# Mutating a nanobody against a Spirosoma LytTR-type protein

The target is an HTH LytTR-type domain-containing protein from Spirosoma, possibly a single domain of it. All structures and effects on binding described here are estimates from a structure prediction model, and none has been measured.

Target sequence: MNHRPFSLARQVCYLSGEQNYTWTHLLSGYRDLRRGPLALVAQYYPSFLRIHKQYVINPEYLLQIHQQTRSQKRPLFDVELVGGVRLPIAQSRVYTLLPVLQSMLQRNQSQTCSRSCRKAKKTNQILI

Starting nanobody: EVQLVESGGGLVQAGGSLRLSCVASGITISNIWGAWYRQPPGNERDWVATISGRGAYYADSVKGRFTVSRDNAKNTLYLQMNSLEPEDTATYYCWDYDNEIWGQGTLVTVSS

Structure prediction before any mutation:
């Protein structure tokens, strides 16, 4: 049993599974190892979305969706999270995940602090 | 076992309303990502709406007309469909992201 409190959801970027252990990847770059498989640890973060057998993401930090190849019959997709993190979407999940991920991305762009967060992120580009 | 069962489909006139239900067993939907998809005749299944602990997400084509919700006491997801159009004619399916299972579907036919 993990006796230490789990990090607050807003501090966690994503979870990654390693057999009977799960890494909680914080926005700070720190990662904390927790006992338990990914599915068990993910129960502490009900607003997170599983995109791969090894990855569960915090949708609040979704920045972009990338298509890795356009020439394949079944193209590969990655999500990009804050801090330059790129994680694969399981190919078997692409059909059902891609529409909702695109909707989440749109919401993130509209729900970040009143455009000022966009402005701060794009300070080098001067946006409203 | 995890099982999803949709109901509430039927024939309705354009402009009308229907409420679909998806009863889940073997899981508690209050903590599970759940979704509605629809398959128009001769077409692929298209995403309609998703509900989670963070709230609800909608396809552009249904925003403002459809509302996804849940009743934790009944372990049931709902899709309230208002201002129905003939283009909404489809078999509607419930989907669970974590267990990757579909329900059997319920047919909605919207006549002009």
């Amino acid at each position: 049993m993990n006796h230490r409190p789990f990090s607050l959801a807003r501090q966690v970027c994503y979870l990654s599974g390693e057999q009977n252990y799960t890494w909680t990847h914080l926005l700070s770059g720190y990662r904390d190892l927790r006992r338990g498989p990914l599915a068990l640890v993910a129960q502490y973060y009900p607003s997170f979305l599983r995109i791969h057998k090894q990855y569960v993401i915090n949708p609040e930090y979704l920045l972009q969706i990338h298509q890795q190849t356009r020439s394949q019959k079944r193209p590969l997709f990655d999500v990009e999270l804050v801090g330059g993190v790129r994680l694969p979407i399981a190919q078997s999940r692409v059909y059902t995940l891609l529409p909702v991920l695109q909707s989440m991305l749109q919401r993130n762009q509209s729900q970040t602090c009143s455009r000022s967060c966009r402005k701060a992120k794009k300070t080098n580009q001067i946006l409203i | 076992e995890v099982q999803l069962v949709e109901s509430g489909g039927g024939l309705v006139q354009a402009g009308g309303s229907l409420r679909l239900s998806c009863v889940a067993s073997g899981i508690t939907i209050s903590n599970i990502w759940g979704a509605w998809y629809r398959q128009p005749p001769g077409n692929e299944r298209d995403w309609v709406a998703t509900i989670s602990g963070r709230g609800a997400y909608y396809a552009d084509s249904v925003k403002g007309r459809f509302t996804v919700s849940r009743d934790n006491a009944k372990n049931t997801l709902y899709l309230q469909m208002n201002s129905l159009e003939p283009e909404d004619t489809a078999t509607y399916y419930c989907w669970d992201y974590d267990n990757e299972i579909w329900g059997q579907g319920t047919l909605v036919t919207v006549s002009s």

Residues are numbered sequentially along each chain, without an antibody numbering scheme.

The starting nanobody lies along the target's helical stretch from Arg93 to Arg107. Its framework residues Tyr37, Arg45, Trp47 and Trp102 meet this stretch, as do CDR2 and CDR3. Trp33 in CDR1 rests against the target's Ser47, Phe48, Leu49, Pro59 and Met104, and hydrogen bonds to the Phe48 backbone. Each mutant is made from the best design so far, called the working design, and compared with it.

## Ala56 to Thr

The binder's Ala56, in CDR2, hydrogen bonds through its backbone to the target's Arg107. Is Ala56 to Thr likely to make the binder stickier?

No, predicted binding is about the same, and Ala stays. Thr keeps the backbone bond and adds no contact, which suggests the side chain matters little here.

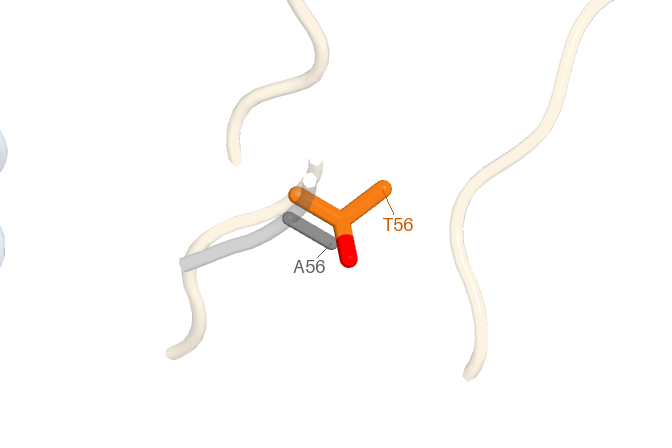
Ala56 to Thr is shown with no target residue near enough to draw, in the close-up colours of gray for the old side chain, orange for the new and blue for the target. Only one of the repeated predictions is pictured each time, with dashes for its possible hydrogen bonds; the text counts only contacts that most of the models share.

## Tyr58 to Ala

The binder's Tyr58, also in CDR2, only grazes the target's Ser103. How does Tyr58 to Ala alter the interaction?

The modelled interaction is essentially unaltered, so Tyr is kept. Ala brushes Ser103 just as lightly, so the ring apparently contributes little to the interface.

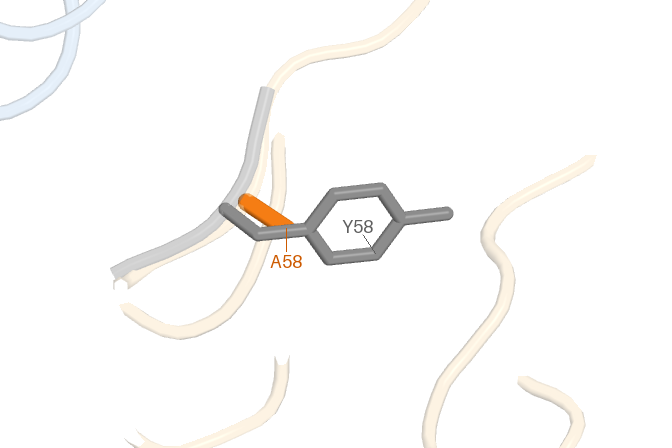
Tyr58 to Ala is shown with no target residue close enough to include.

## Tyr57 to Asp

The binder's Tyr57, in CDR2, lies against the target's Val100, Ser103, Met104 and Arg107. Does the Tyr57 to Asp mutant show higher affinity than the working design?

No, its predicted affinity is lower, and it is dropped. Asp forms a salt bridge with Arg107 but gives up the ring's packing. The binder's Thr50 and Tyr97 also lose touch with Val100, Ala56 loses its hydrogen bond, and Arg54 ends up near the like-charged Arg107. An exposed salt bridge probably cannot repay the loss of so much nonpolar contact.

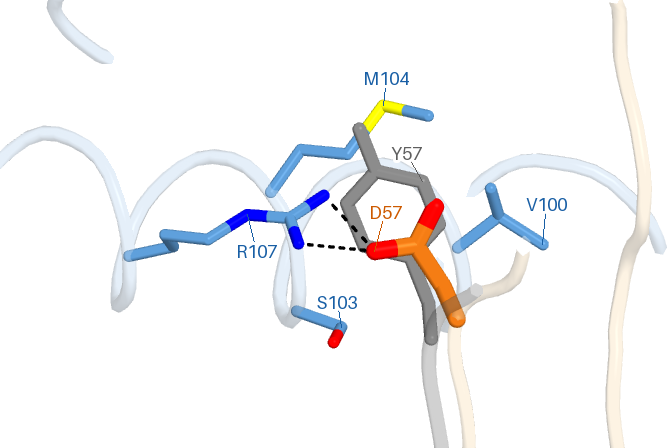
Tyr57 to Asp is shown with the target's Val100, Ser103, Met104 and Arg107.

## Tyr97 to Met

The binder's Tyr97, in CDR3, rests on the target's Leu97 and Val100, while its backbone hydrogen bonds to Arg93. Would Tyr97 to Met make the binder stickier?

No, it is predicted to be less sticky, and Tyr stays. Met keeps the backbone bond but settles against the target's Leu49 and Arg50 instead. The binder's Tyr57 also loses Val100. A flexible, greasy chain seems a poor substitute for a ring that reaches the helix.

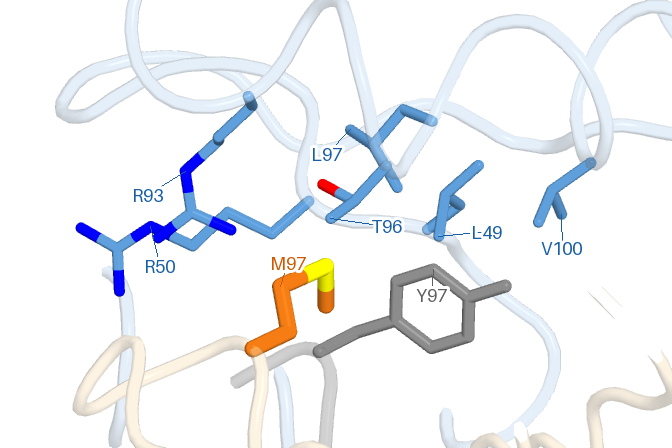
Tyr97 to Met is shown with the target's Leu49, Arg50, Arg93, Thr96, Leu97 and Val100.

## Tyr97 to Val

What does Tyr97 to Val, putting a short, branched side chain in place of the ring on the target's Leu97 and Val100, do to the interaction?

The computed interaction is greatly diminished, and the mutation is discarded. Val keeps the backbone bond and touches the target's Leu49 and Leu97, and the binder's Trp95 picks up Leu97 too. However, neither position 97 nor Tyr57 now meets Val100. Val is probably too short to fill the space.

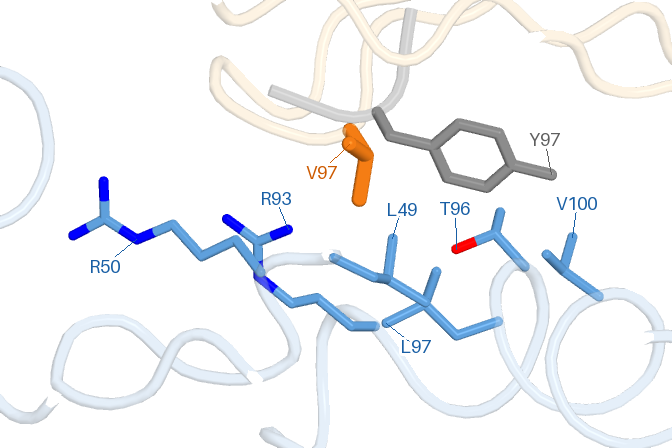
Tyr97 to Val is shown among the target's Leu49, Arg50, Arg93, Thr96, Leu97 and Val100.

## Tyr97 to Phe

Tyr97 to Phe removes only the hydroxyl from the binder ring that meets the target's Leu97 and Val100. Is affinity enhanced?

No, predicted affinity falls, so Tyr remains. Phe holds on to Leu97 and the Arg93 bond, and the binder's Ile32 gains contact with the target's Pro46. Yet Val100 again slips away from both position 97 and Tyr57. The hydroxyl has no evident hydrogen bond to the target, so it may help by adding reach or positioning the ring.

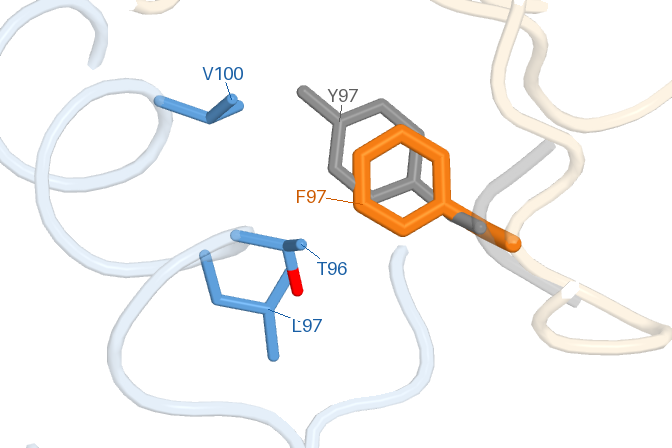
Tyr97 to Phe is shown with the target's Thr96, Leu97 and Val100.

## Glu100 to Asp

The binder's Glu100, in CDR3, leans on the target's Arg93 and forms a salt bridge with it. Is Glu100 to Asp likely to make the binder stickier?

No, it is predicted to be far less sticky, and Glu is retained. The model cannot place this mutant reliably, so its contacts are unknown. Asp has the same charge on a chain one carbon shorter and may struggle to reach Arg93, though that is a guess.

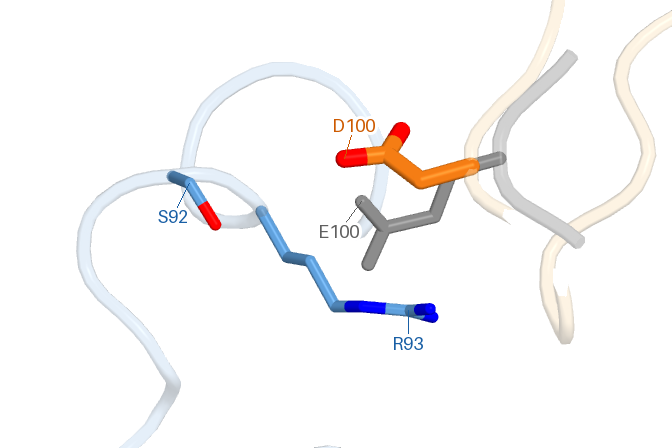
Glu100 to Asp is shown with the target's Ser92 and Arg93.

## Ile32 to Asp

The binder's Ile32, in CDR1, has no consistent contact with the target. How does Ile32 to Asp change the interaction?

The predicted interaction is enhanced, and this mutant becomes the working design. Asp32 sits against the target's Pro46, and their backbones form a hydrogen bond, while the binder's Tyr97 loses its backbone bond to Arg93. No salt bridge appears, so the gain may come from how the smaller, polar residue lets CDR1 settle.

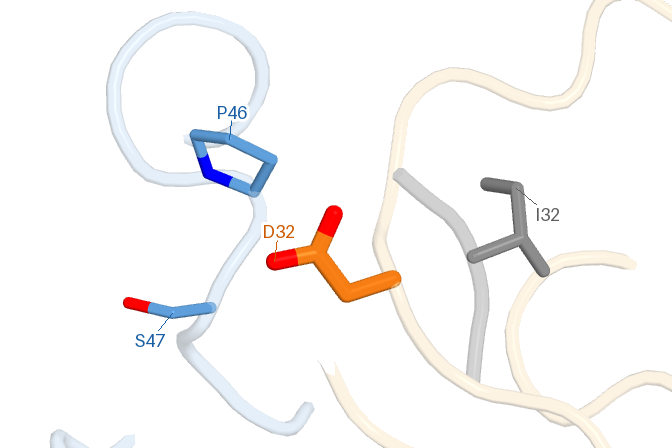
Ile32 to Asp is shown with the target's Pro46 and Ser47, with the old binder laid onto the new pose.

## Arg54 to Ile

In the working design, Arg54 of CDR2 lies against the target's Glu60 and forms a salt bridge with it. Does Arg54 to Ile raise affinity?

No, modelled affinity drops sharply, and Arg stays. Ile touches the target's Ser47 but has nothing to offer Glu60. Losing a positive partner for this acidic residue is the likely cost.

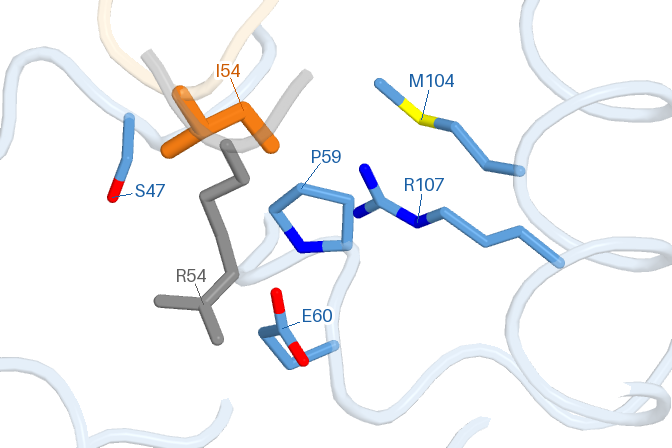
Arg54 to Ile is shown with the target's Ser47, Pro59, Glu60, Met104 and Arg107.

## Gly34 to Met

The binder's Gly34 follows Trp33 in CDR1 and makes no lasting contact with the target. Would Gly34 to Met make the binder stickier?

Yes, it is predicted to be stickier, and Met34 joins Asp32 in the working design. Met does not engage the target either. Elsewhere, the binder's Arg54 gains the target's Ser47 and Tyr97 gains Thr96, while Asp32 loses its backbone bond to Pro46.

These shifts do not clearly explain the gain. This position usually points into a nanobody's core, so Met may fill space there and steady the loop carrying Trp33.

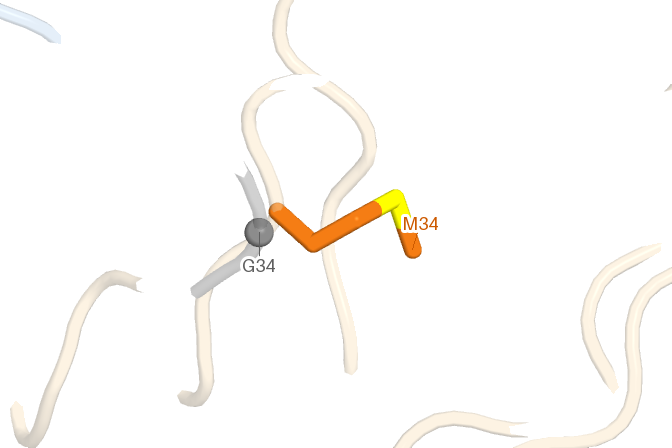
Gly34 to Met is shown with no target residue within drawing range.

## Gly55 to Ser

The binder's Gly55, in CDR2, has no regular contact with the target. What effect does Gly55 to Ser have on the interaction?

The computed interaction hardly changes, so Gly is kept. Ser just skims the target's Arg107, and the binder's Arg54 loses contact with Ser47. The loop seems to accept a small side chain without profiting from it.

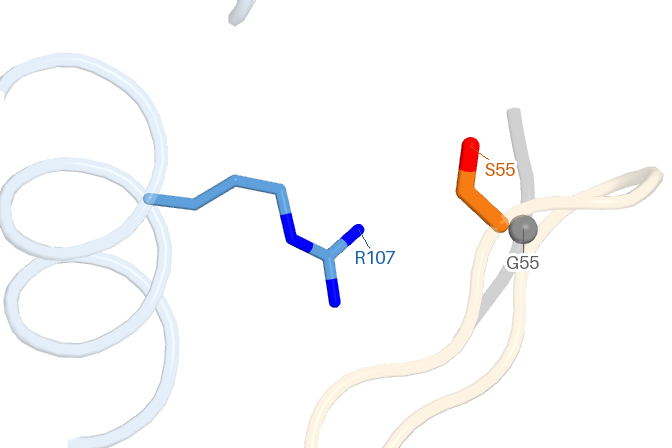
Gly55 to Ser is shown with the target's Arg107.

## Tyr97 to Val alongside Asp32 and Met34

The binder's Tyr97 now covers the target's Thr96, Leu97 and Val100, and its backbone again bonds to Arg93. Does Tyr97 to Val enhance affinity in this setting?

No, predicted affinity is much lower, and Tyr stays. Val retains only the backbone bond, and the binder's Arg54 loses the target's Ser47. The mutations in CDR1 apparently do not remove the need for a large side chain here.

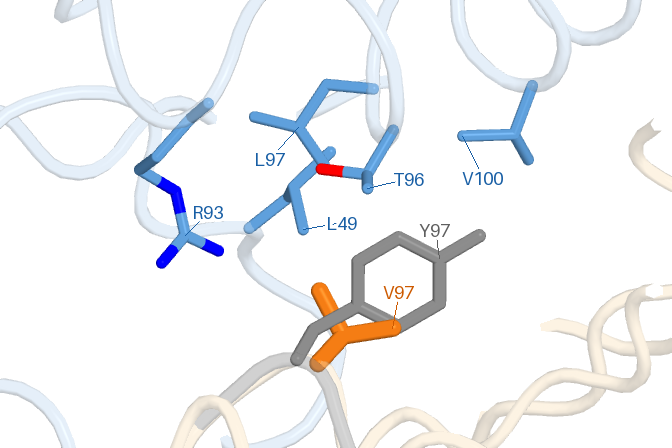
Tyr97 to Val is shown with the target's Leu49, Arg93, Thr96, Leu97 and Val100.

## Ala56 to Asn

The binder's Ala56 still offers the target's Arg107 a backbone hydrogen bond. Is Ala56 to Asn likely to make the binder stickier?

No, binding is expected to be about the same, and Ala remains. Like Thr, Asn preserves the bond and adds nothing, as suits a contact made by the main chain.

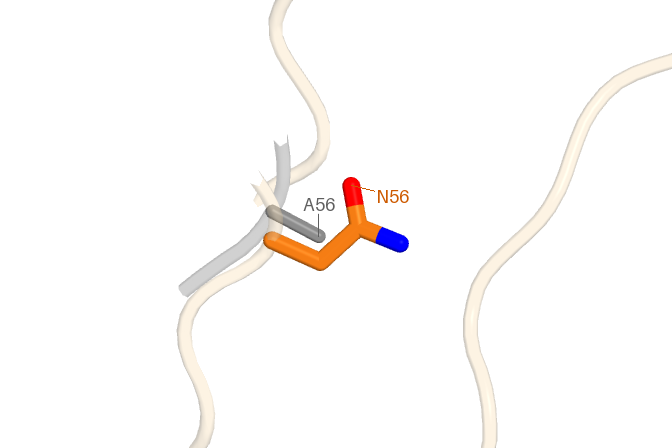
Ala56 to Asn is shown with no target residue near enough to appear.

## Tyr57 to Lys

The binder's Tyr57 continues to span the target's Val100, Ser103, Met104 and Arg107. How does Tyr57 to Lys alter the interaction?

The predicted interaction is severely diminished, and the mutant is set aside. No trustworthy pose emerges, so any explanation is tentative. Like Asp, Lys replaces a broad ring with a charge, and its positive charge may also be repelled by Arg107.

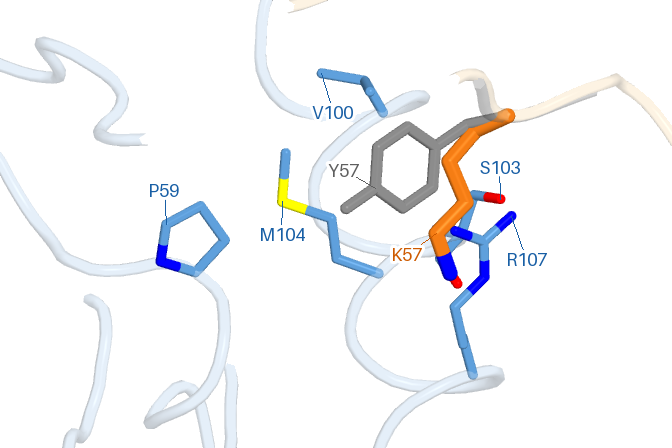
Tyr57 to Lys is laid onto the earlier design's pose, with the target's Pro59, Val100, Ser103, Met104 and Arg107.

## Arg54 to Lys

At this stage, the binder's Arg54 rests on the target's Ser47, without a steady salt bridge to Glu60. Does the Arg54 to Lys mutant show higher affinity?

No, its computed affinity is comparable, so Arg is kept. Lys touches Ser47 and forms a salt bridge with Glu60. Set beside the Ile result, this suggests that a long, positive side chain is what counts, even if the bridge comes and goes.

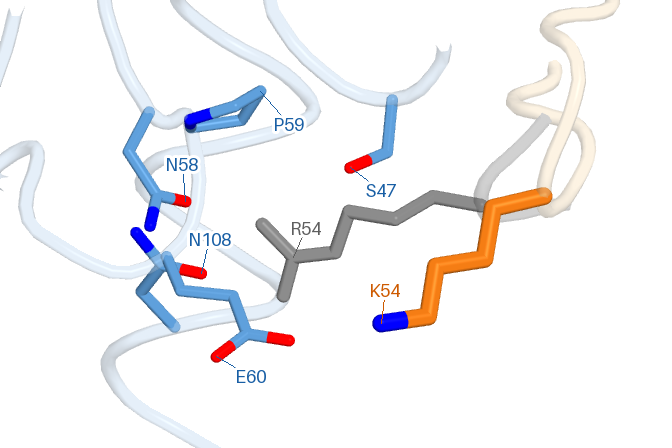
Arg54 to Lys is shown with the target's Ser47, Asn58, Pro59, Glu60 and Asn108.

## Gly53 to Val

The binder's Gly53, in CDR2, makes only faint contact with the target's Pro46. Would Gly53 to Val make the binder stickier?

Yes, it is predicted to be stickier, and Val53 enters the working design. Val nestles against the target's Pro46 and Ser47. It probably fills a gap that Gly leaves open, and its nonpolar branches suit the proline ring.

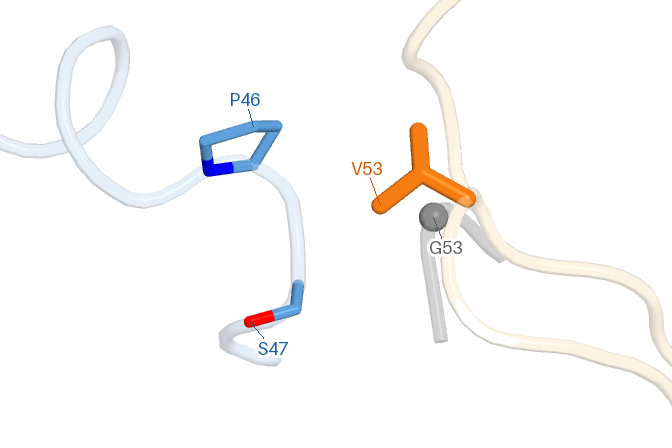
Gly53 to Val is shown with the target's Pro46 and Ser47.

## Val53 to Ile

What does Val53 to Ile, lengthening the binder side chain that rests on the target's Pro46 and Ser47, do to the interaction?

It leaves the modelled interaction much as it is, and Val stays. Ile meets the same residues, so its extra carbon seems to find little more to cover.

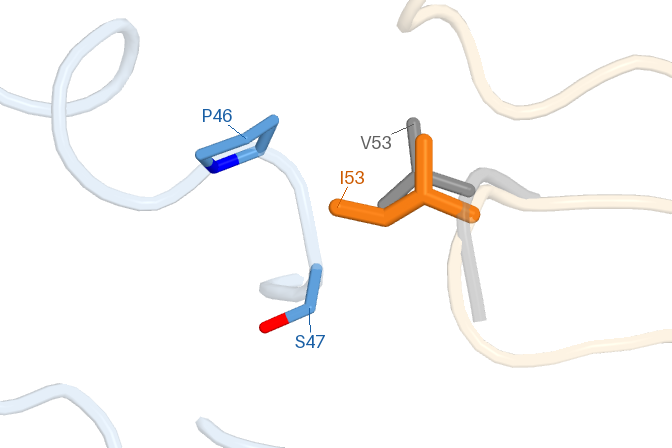
Val53 to Ile is shown beside the target's Pro46 and Ser47.

## The resulting design

The best design carries Ile32 to Asp, Gly34 to Met and Gly53 to Val. It is predicted to bind far better than the starting nanobody, with a confidently modelled interface.

Final nanobody: EVQLVESGGGLVQAGGSLRLSCVASGITISNDWMAWYRQPPGNERDWVATISVRGAYYADSVKGRFTVSRDNAKNTLYLQMNSLEPEDTATYYCWDYDNEIWGQGTLVTVSS

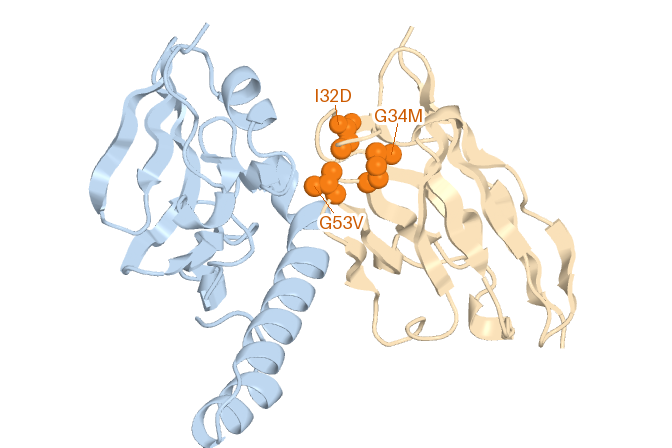
The whole final complex has the target in pale blue, the binder in pale orange and the side chains that differ from the start as orange spheres.

## What does this target want from a binder?

The predictions favor aromatic cover over the target's helix around Val100, with Tyr at binder positions 57 and 97. Binder Trp33, Tyr37, Arg45, Trp47, Thr50, Trp95 and Trp102 also contact the target in both the starting and final designs, though no mutant tests them.

Around that core, they favor Glu at binder position 100 for the target's Arg93, Arg or Lys at 54 near Glu60, and Val or Ile at 53 against Pro46 and Ser47. Asp32 and Met34 are also favored, perhaps through the shape of CDR1, since neither has a steady target contact in the final model. The mutations tried at 55, 56 and 58 make little predicted difference.

The predictions argue against a charge at binder position 57, a smaller residue at 97 (even Phe), a shorter acid at 100, and a nonpolar replacement for the positive charge at 54.